User: How does this 93-residue minibinder sit on its target, a DUF192 domain-containing protein from unclassified Spirochaetota?

Target: MESSKKILFTALFFLFFNACNAEPVKQKCPLYIISEGGAGVTVNAEIADTPELREKGLMYRKSLNESDGMLFVFEKEIFLNFWMKNTLIPLDIAYIDKNGIINEIYTMKPLDVSIIYNSIKPAMYALEVNSGWFSRHKIKTGSKIEFNGCISKQNSLIER

Starting design: NLPPELEIEVKKMIEEIVKVLSKYLDKKEIEKKLKKMQEAIDAGDAEALQIKIMKVLDMFNEAWVNADPDDKDEIQKVRNQFVVLAKKLLAAV

Computed backbone of the complex, before any changes:
Amino acid sequence: MESSKKILFTALFFLFFNACNAEPVKQKCPLYIISEGGAGVTVNAEIADTPELREKGLMYRKSLNESDGMLFVFEKEIFLNFWMKNTLIPLDIAYIDKNGIINEIYTMKPLDVSIIYNSIKPAMYALEVNSGWFSRHKIKTGSKIEFNGCISKQNSLIER
Amino acid sequence: NLPPELEIEVKKMIEEIVKVLSKYLDKKEIEKKLKKMQEAIDAGDAEALQIKIMKVLDMFNEAWVNADPDDKDEIQKVRNQFVVLAKKLLAAV
């Protein structure tokens, strides 16, 4: 990371530092989720694969289409901790291991910063969808996500 | 103004966090983050407290990722105990 001092602390790291350059990338990518019964469904997810995109998440959004979501991508399996600061939409979250298996699903209350939505197991991904979406589509823990090329393998090799 | 039993839980948890994380993280940095969490508890500010709790959870992740296999389970155990306590603290402030 070269010194990009002219915008450095607010914009650089066109990759690494500073909130001004961390505008969300609104690219959506289809994820296919398979229940243990073999039925499947598609969610069109925005990808949050940088610290800045992950921190902003779905903050300030007033709505989310039924088939849309946000996939949070981490560099390694770690214990994930989410909160609903500035998040207006009722959401469900799935915590997903490195093999694409949904291990945990939680319903999250809008705006309540007194609640931590933590994973019990290490996870590599999190998927946020409208509240009740997993239940409506009969998706349970144990279900597998197929990422359909939505995740760059090069990102998993980059150290932070 | 935490209940006395919760204050005891916090003190014991701080000691345990330092014990399990100091093998993998700088002890002074651990103590600095725990002091910031205590300050947020004392202020009774739930949003500030949650921010400090998240920073402590980041320390658990840093240590856990780099830990020898024999240590990973203990770090996870203490982290999970801390999460239970953190939820009590957020409800109490």
């Amino acid at each position: 990371m070269e010194s990009s001092k002219k915008i450095l602390f607010t914009a650089l790291f066109f990759l690494f530092f500073n909130a001004c350059n961390a505008e969300p990338v609104k690219q959506k990518c289809p994820l296919y989720i398979i229940s243990e019964g073999g039925a499947g469904v598609t969610v069109n997810a925005e990808i949050a694969d940088t610290p800045e995109l992950r921190e902003k998440g779905l903050m300030y959004r007033k709505s989310l289409n039924e088939s849309d979501g946000m996939l949070f991508v981490f560099e390694k399996e770690i214990f994930l901790n989410f909160w609903m600061k500035n998040t207006l939409i009722p959401l469900d979250i799935a915590y997903i291991d490195k093999n694409g298996i949904i291990n945990e699903i939680y319903t999250m209350k809008p705006l309540d910063v007194s609640i931590i939505y933590n994973s019990i197991k290490p996870a590599m991904y999190a998927l946020e969808v409208n509240s009740g979406w997993f239940s409506r589509h009969k998706i349970k823990t144990g279900s597998k996500i197929e990422f359909n090329g939505c995740i760059s393998k090069q990102n998993s090799l980059i150290e932070r | 103004n935490l209940p006395p039993e919760l204050e005891i839980e916090v003190k014991k948890m701080i000691e345990e966090i330092v014990k399990v994380l100091s093998k993998y993280l700088d002890k002074k940095e651990i103590e600095k983050k725990l002091k910031k969490m205590q300050e947020a508890i004392d202020a009774g500010d739930a949003e500030a407290l949650q921010i400090k709790i998240m920073k402590v959870l980041d320390m658990f992740n840093e240590a856990w990722v780099n830990a020898d296999p024999d240590d990973k389970d203990e770090i996870q155990k203490v982290r999970n105990q801390f999460v239970v306590l953190a939820k009590k603290l957020l409800a109490a402030v």

Advisor: It lays helices 3 and 4 against target loops. Along helix 3, binder E47 forms a salt bridge with target K85, while Q50, M54, L57, N61 and W64 cover a surface including target W83, N81 and F79. From helix 4, binder Q76, R79, V83, K87 and L90 follow the target stretch from S114 to I120. All structures and outcomes here are computed by a model that assesses predicted interfaces, not measured.

User: What does K87T do in the binder?

Advisor: It ranks lower than the start, which remains the template, the design that changes are made on. Binder K87 hydrogen-bonds to target N118, whereas threonine, probably too short to reach, makes no stable contact. Binder M54 gains a contact with target I116, apparently without compensating.

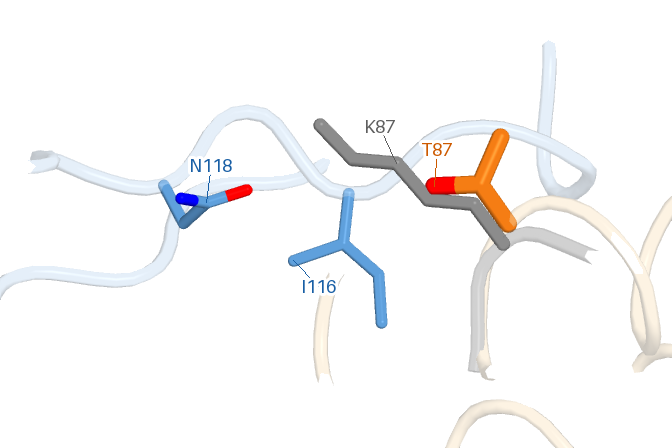
K87T near target I116 and N118, with the old side chain gray, the new one orange and target residues blue. Dashes in these pictures mark polar contacts in a single prediction; some don't hold up in repeat predictions, and the text doesn't count them.

User: What about N61H, on helix 3?

Advisor: The predicted effect is strongly negative. Binder N61 rests against target I78 and F79 and hydrogen-bonds to the F79 backbone. A bulkier ring may not fit there, but the variant cannot be placed reliably on the target, so that is only a guess.

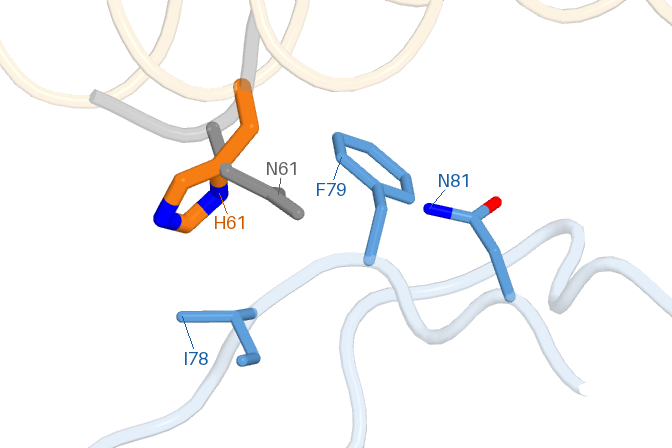
N61H beside target I78, F79 and N81.

User: How does K87I fare?

Advisor: This variant ranks far lower. Like threonine, isoleucine gives up the hydrogen bond to target N118 and finds no lasting replacement. Binder N61 also loses touch with target I78. Both substitutes branch close to the backbone, which may suit this helical site poorly.

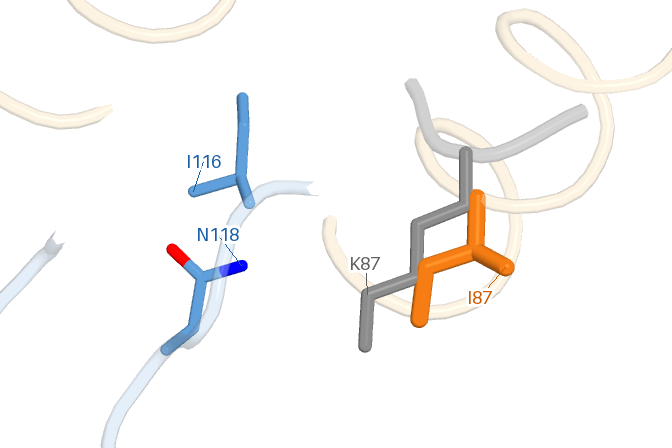
K87I with target I116 and N118.

User: And L57F, in the middle of helix 3?

Advisor: It ranks higher and becomes the template. Leucine touches only target N81, while phenylalanine also reaches I116 and N118, so the ring plausibly helps by spanning two stretches of the target. Binder M54 trades target W83 for I116. Binder K87 loses its hydrogen bond to target N118, suggesting that this bond is dispensable here.

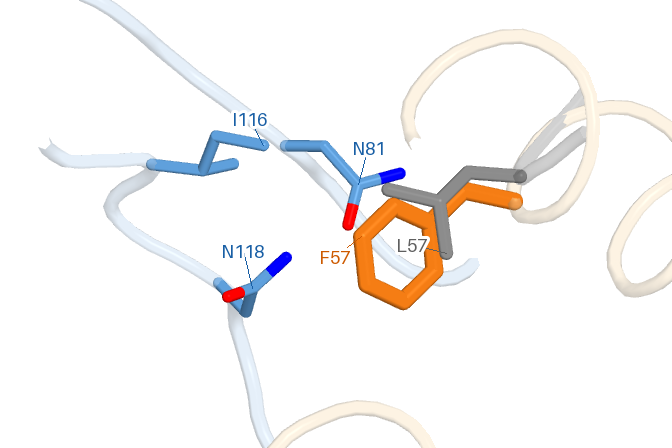
L57F among target N81, I116 and N118.

User: What happens with V83I, on helix 4?

Advisor: The predicted effect is positive, and the template now carries L57F and V83I. Both side chains lie against target N118, and isoleucine's extra carbon may fill the space more snugly. Binder M54 also regains its contact with target W83.

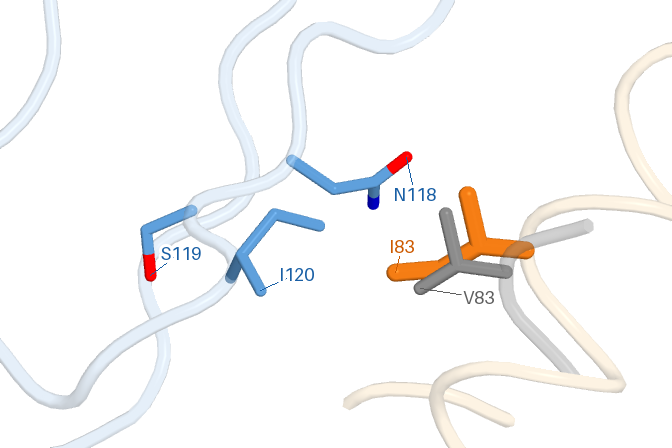
V83I alongside target N118, S119 and I120.

User: How does R79N compare?

Advisor: It ranks lower than the template. On helix 4, binder R79 leans on target F79 and hydrogen-bonds to target N81 and the S119 backbone. Asparagine keeps only the F79 contact, probably for lack of reach. Binder M54 also leaves target W83, and binder F57 leaves target I116 and N118. New backbone hydrogen bonds to the target from binder W64 and N80 seem not to offset this.

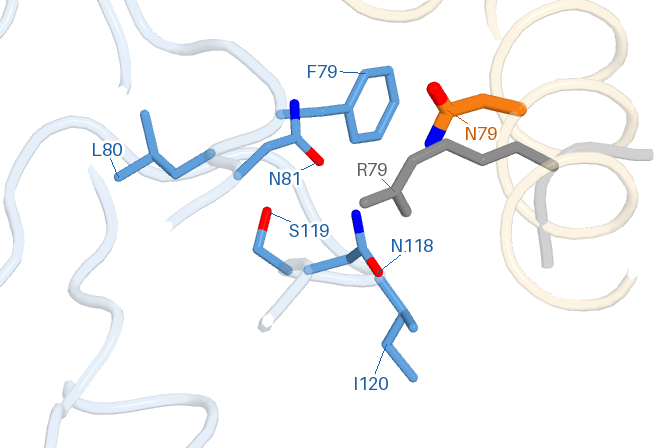
R79N with target F79, N81, S119 and their neighbours.

User: What does F57Y do?

Advisor: Its predicted effect is negative, so F57 stays. Tyrosine still meets target N81 and N118 but loses I116. Binder Q50 parts from target V113 and the I115 backbone, and binder I51 from target W83, although binder N80 picks up target I120. Accommodating the hydroxyl may shift helix 3 slightly.

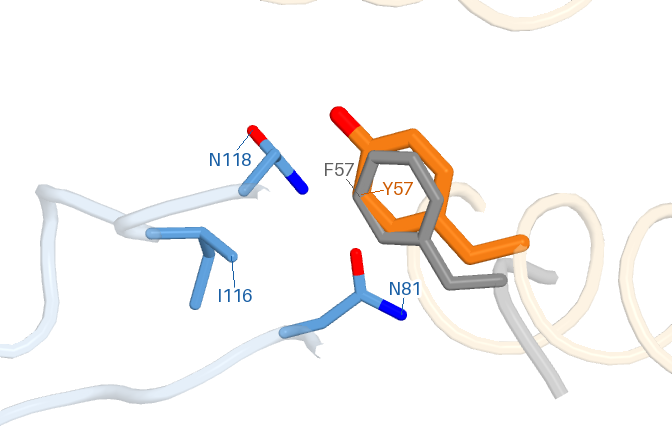
F57Y near target N81, I116 and N118.

User: And R79T?

Advisor: That variant ranks much lower. Threonine holds no steady contact with the target, giving up both of arginine's hydrogen bonds and the packing against target F79. Asparagine keeps that packing, which may be one reason its penalty is smaller.

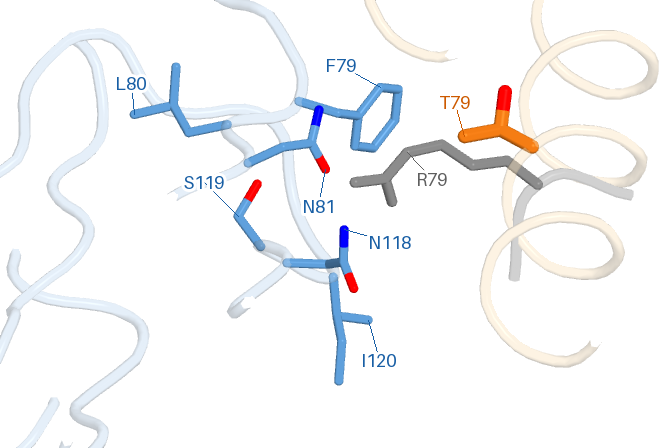
R79T with target residues F79 to N81 and N118 to I120.

User: What about L90Y, near the end of helix 4?

Advisor: The ranking is about the same, and the template keeps L90. Leucine touches target S114 and I116, whereas tyrosine touches V113 and S114. Binder Q50 loses target V113 and moves its backbone hydrogen bond from target I115 to S114. It looks like an even exchange.

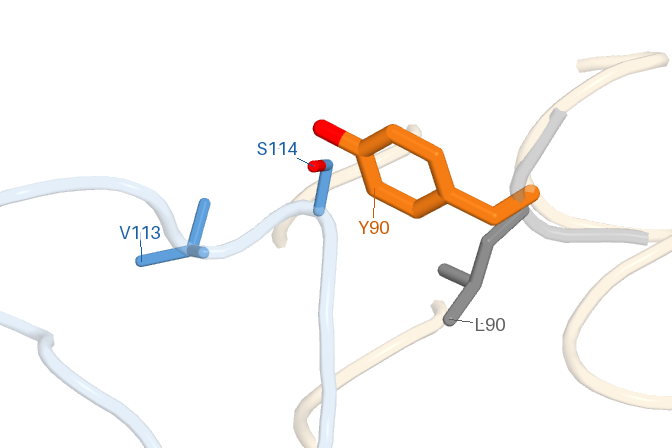
L90Y by target V113 and S114, with the old binder laid onto the new pose.

User: How does W64L turn out?

Advisor: It has a large negative predicted effect. Binder W64, on helix 3, covers target F79 and P122, but leucine reaches only F79. Binder Q76 also loses its hydrogen bond to the target I120 backbone. Aromatic rings pack well against proline, and tryptophan's broad face probably steadies this end of the interface.

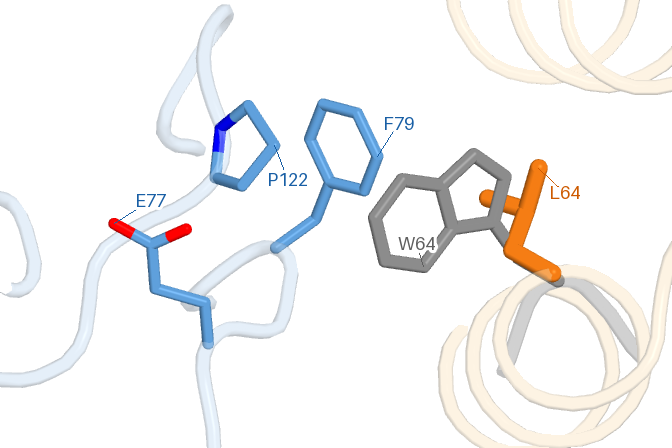
W64L beside target E77, F79 and P122.

User: What happens with Q50A?

Advisor: It ranks higher, joining L57F and V83I in the template. On helix 3, glutamine touches target W83, V113 and I116 and hydrogen-bonds to the V113 and I115 backbones. Alanine keeps only W83, while binder E47 gains a contact with target V113. These contacts do not explain the improvement. Alanine's preference for helices, or a lower cost of burying polar atoms, might contribute.

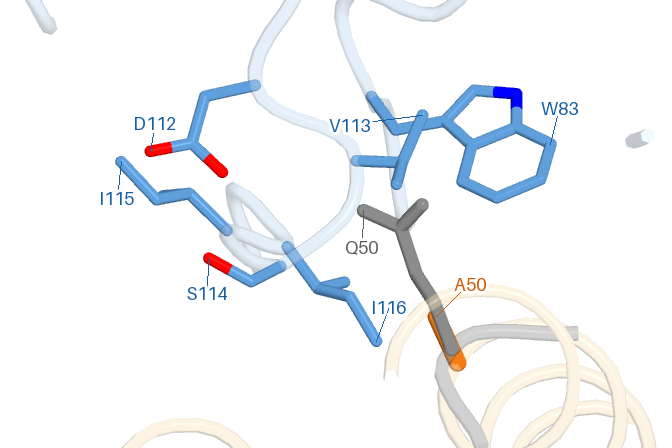
Q50A with target W83 and the stretch from D112 to I116.

User: And Q76I, on helix 4?

Advisor: The predicted effect is neutral, so Q76 stays. Isoleucine preserves the packing on target F79, but its side chain cannot hydrogen-bond to the target I120 backbone. Either that bond adds little or the more hydrophobic contact makes up for it.

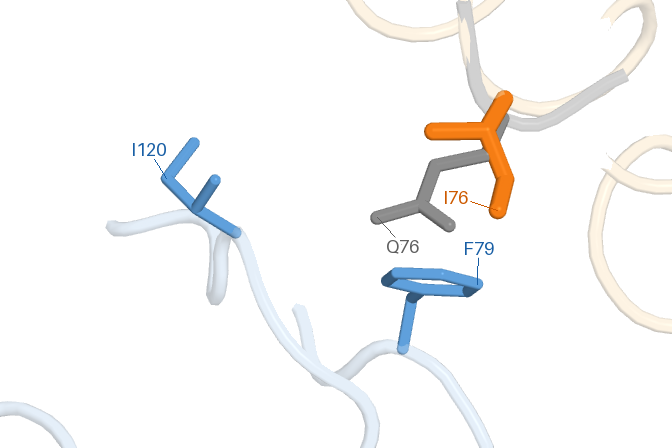
Q76I next to target F79 and I120.

User: What does I83E do?

Advisor: The variant ranks lower. Glutamate still lies against target N118 and even adds a hydrogen bond to it. However, binder Q76 loses its bond to the target I120 backbone, and binder R79 its bond to target N81. A charge here may disturb these polar neighbours and be costly to shield from water.

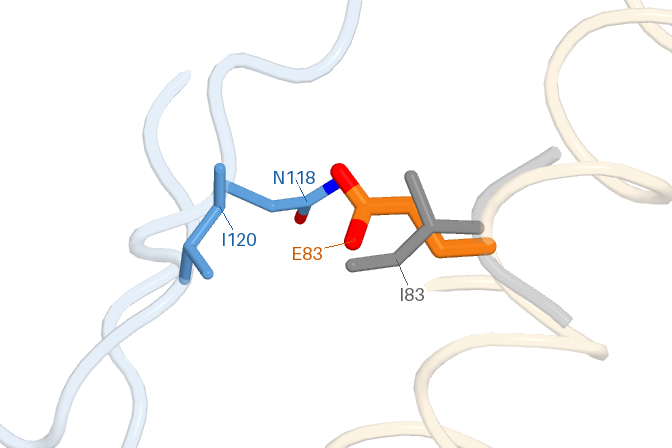
I83E near target N118 and I120.

User: How about V65F, on helix 3?

Advisor: It ranks roughly level with the template and is not kept. Valine only grazes target K76, E77 and I78, while phenylalanine settles against target K76. Contact with a flexible lysine at the rim probably offers little.

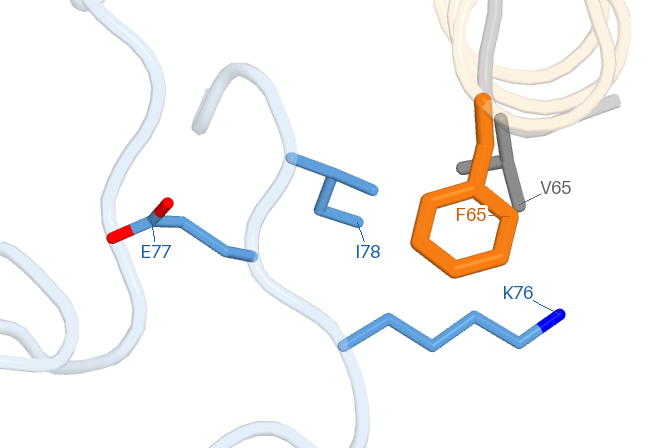
V65F alongside target K76, E77 and I78.

User: What is the effect of E47R?

Advisor: It is predicted to be negative. Arginine keeps the contact with target V113 but loses glutamate's salt bridge to target K85. Putting a positive charge near that lysine in place of a negative one is the likely cause.

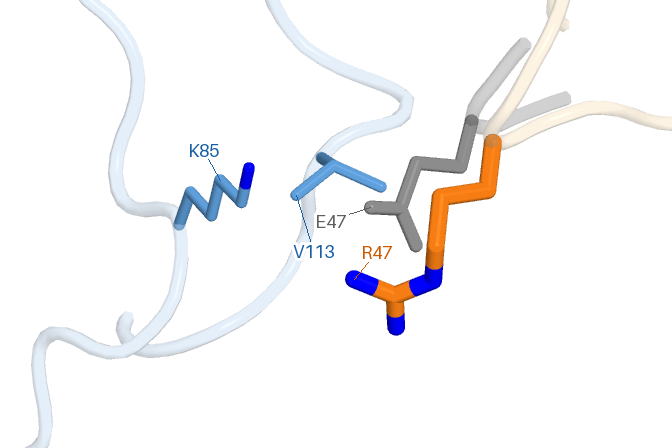
E47R with target K85 and V113.

User: How does M54L compare?

Advisor: The ranking hardly moves, and M54 remains. Both side chains reach from helix 3 to target N81, W83 and I116, suggesting that either medium-sized hydrophobic residue can fill this space.

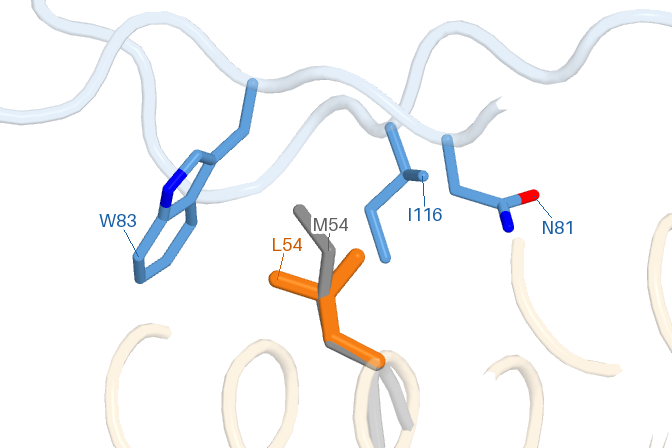
M54L among target N81, W83 and I116, with the old binder superposed on the new pose.

User: And A50M?

Advisor: The predicted effect is about neutral, so A50 stays. Methionine keeps alanine's contact with target W83 and adds S114, I115 and I116, and binder K87 also gains target I116. Meanwhile, binder I51, I53 and F57 lose target W83, I116 and N118, respectively. The longer side chain seems to gain its contacts at its neighbours' expense.

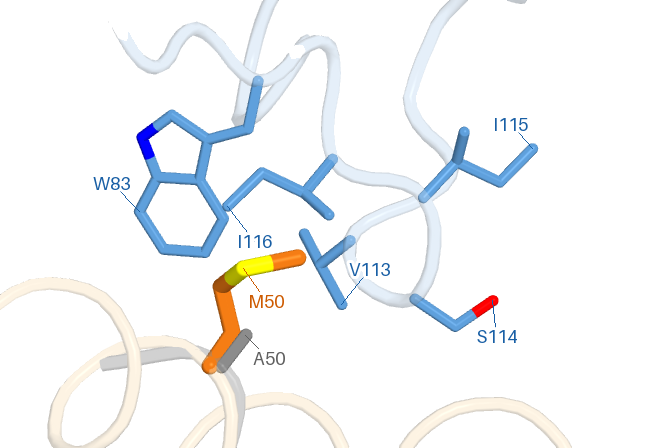
A50M beside target W83 and residues V113 to I116.

User: Which design is best overall?

Advisor: The template carrying Q50A, L57F and V83I, which ranks far higher than the start and has a confidently predicted interface.

Final design: NLPPELEIEVKKMIEEIVKVLSKYLDKKEIEKKLKKMQEAIDAGDAEALAIKIMKVFDMFNEAWVNADPDDKDEIQKVRNQFIVLAKKLLAAV

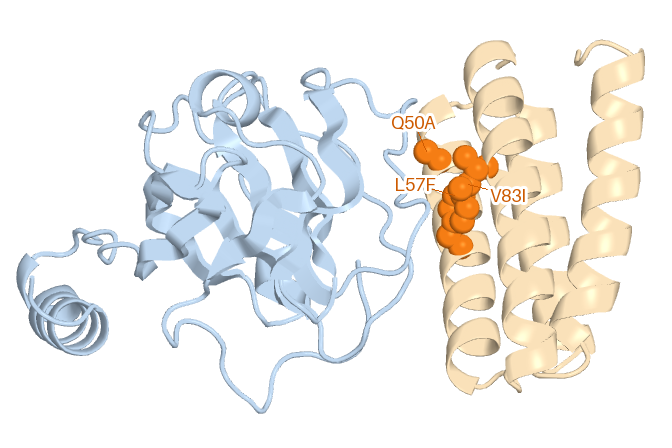
The whole final complex, with the target pale blue, the binder pale orange and the side chains that differ from the start as orange spheres.

User: What does this target want from a binder?

Advisor: The predictions favor hydrophobic packing framed by specific polar contacts. On binder helix 3, that means phenylalanine at 57 to span target N81, I116 and N118, tryptophan at 64 to cover target F79 and P122, and methionine or leucine at 54. Position 50 does well with a nonpolar residue, and alanine is enough. On helix 4, isoleucine is preferred at 83, against target N118.

Among the binder's polar residues, they favor keeping E47 opposite target K85, N61 at the target F79 backbone, and the long R79 reaching target N81 and S119. Binder positions 65, 76 and 90 each tolerate the one alternative tried, without gain.

The predictions weigh against short side chains at binder position 79, leucine at 64, histidine at 61, a ring hydroxyl at 57, a positive charge at 47, a negative charge at 83, and threonine or isoleucine in place of K87. They also suggest judging a new contact together with whatever its neighbours lose.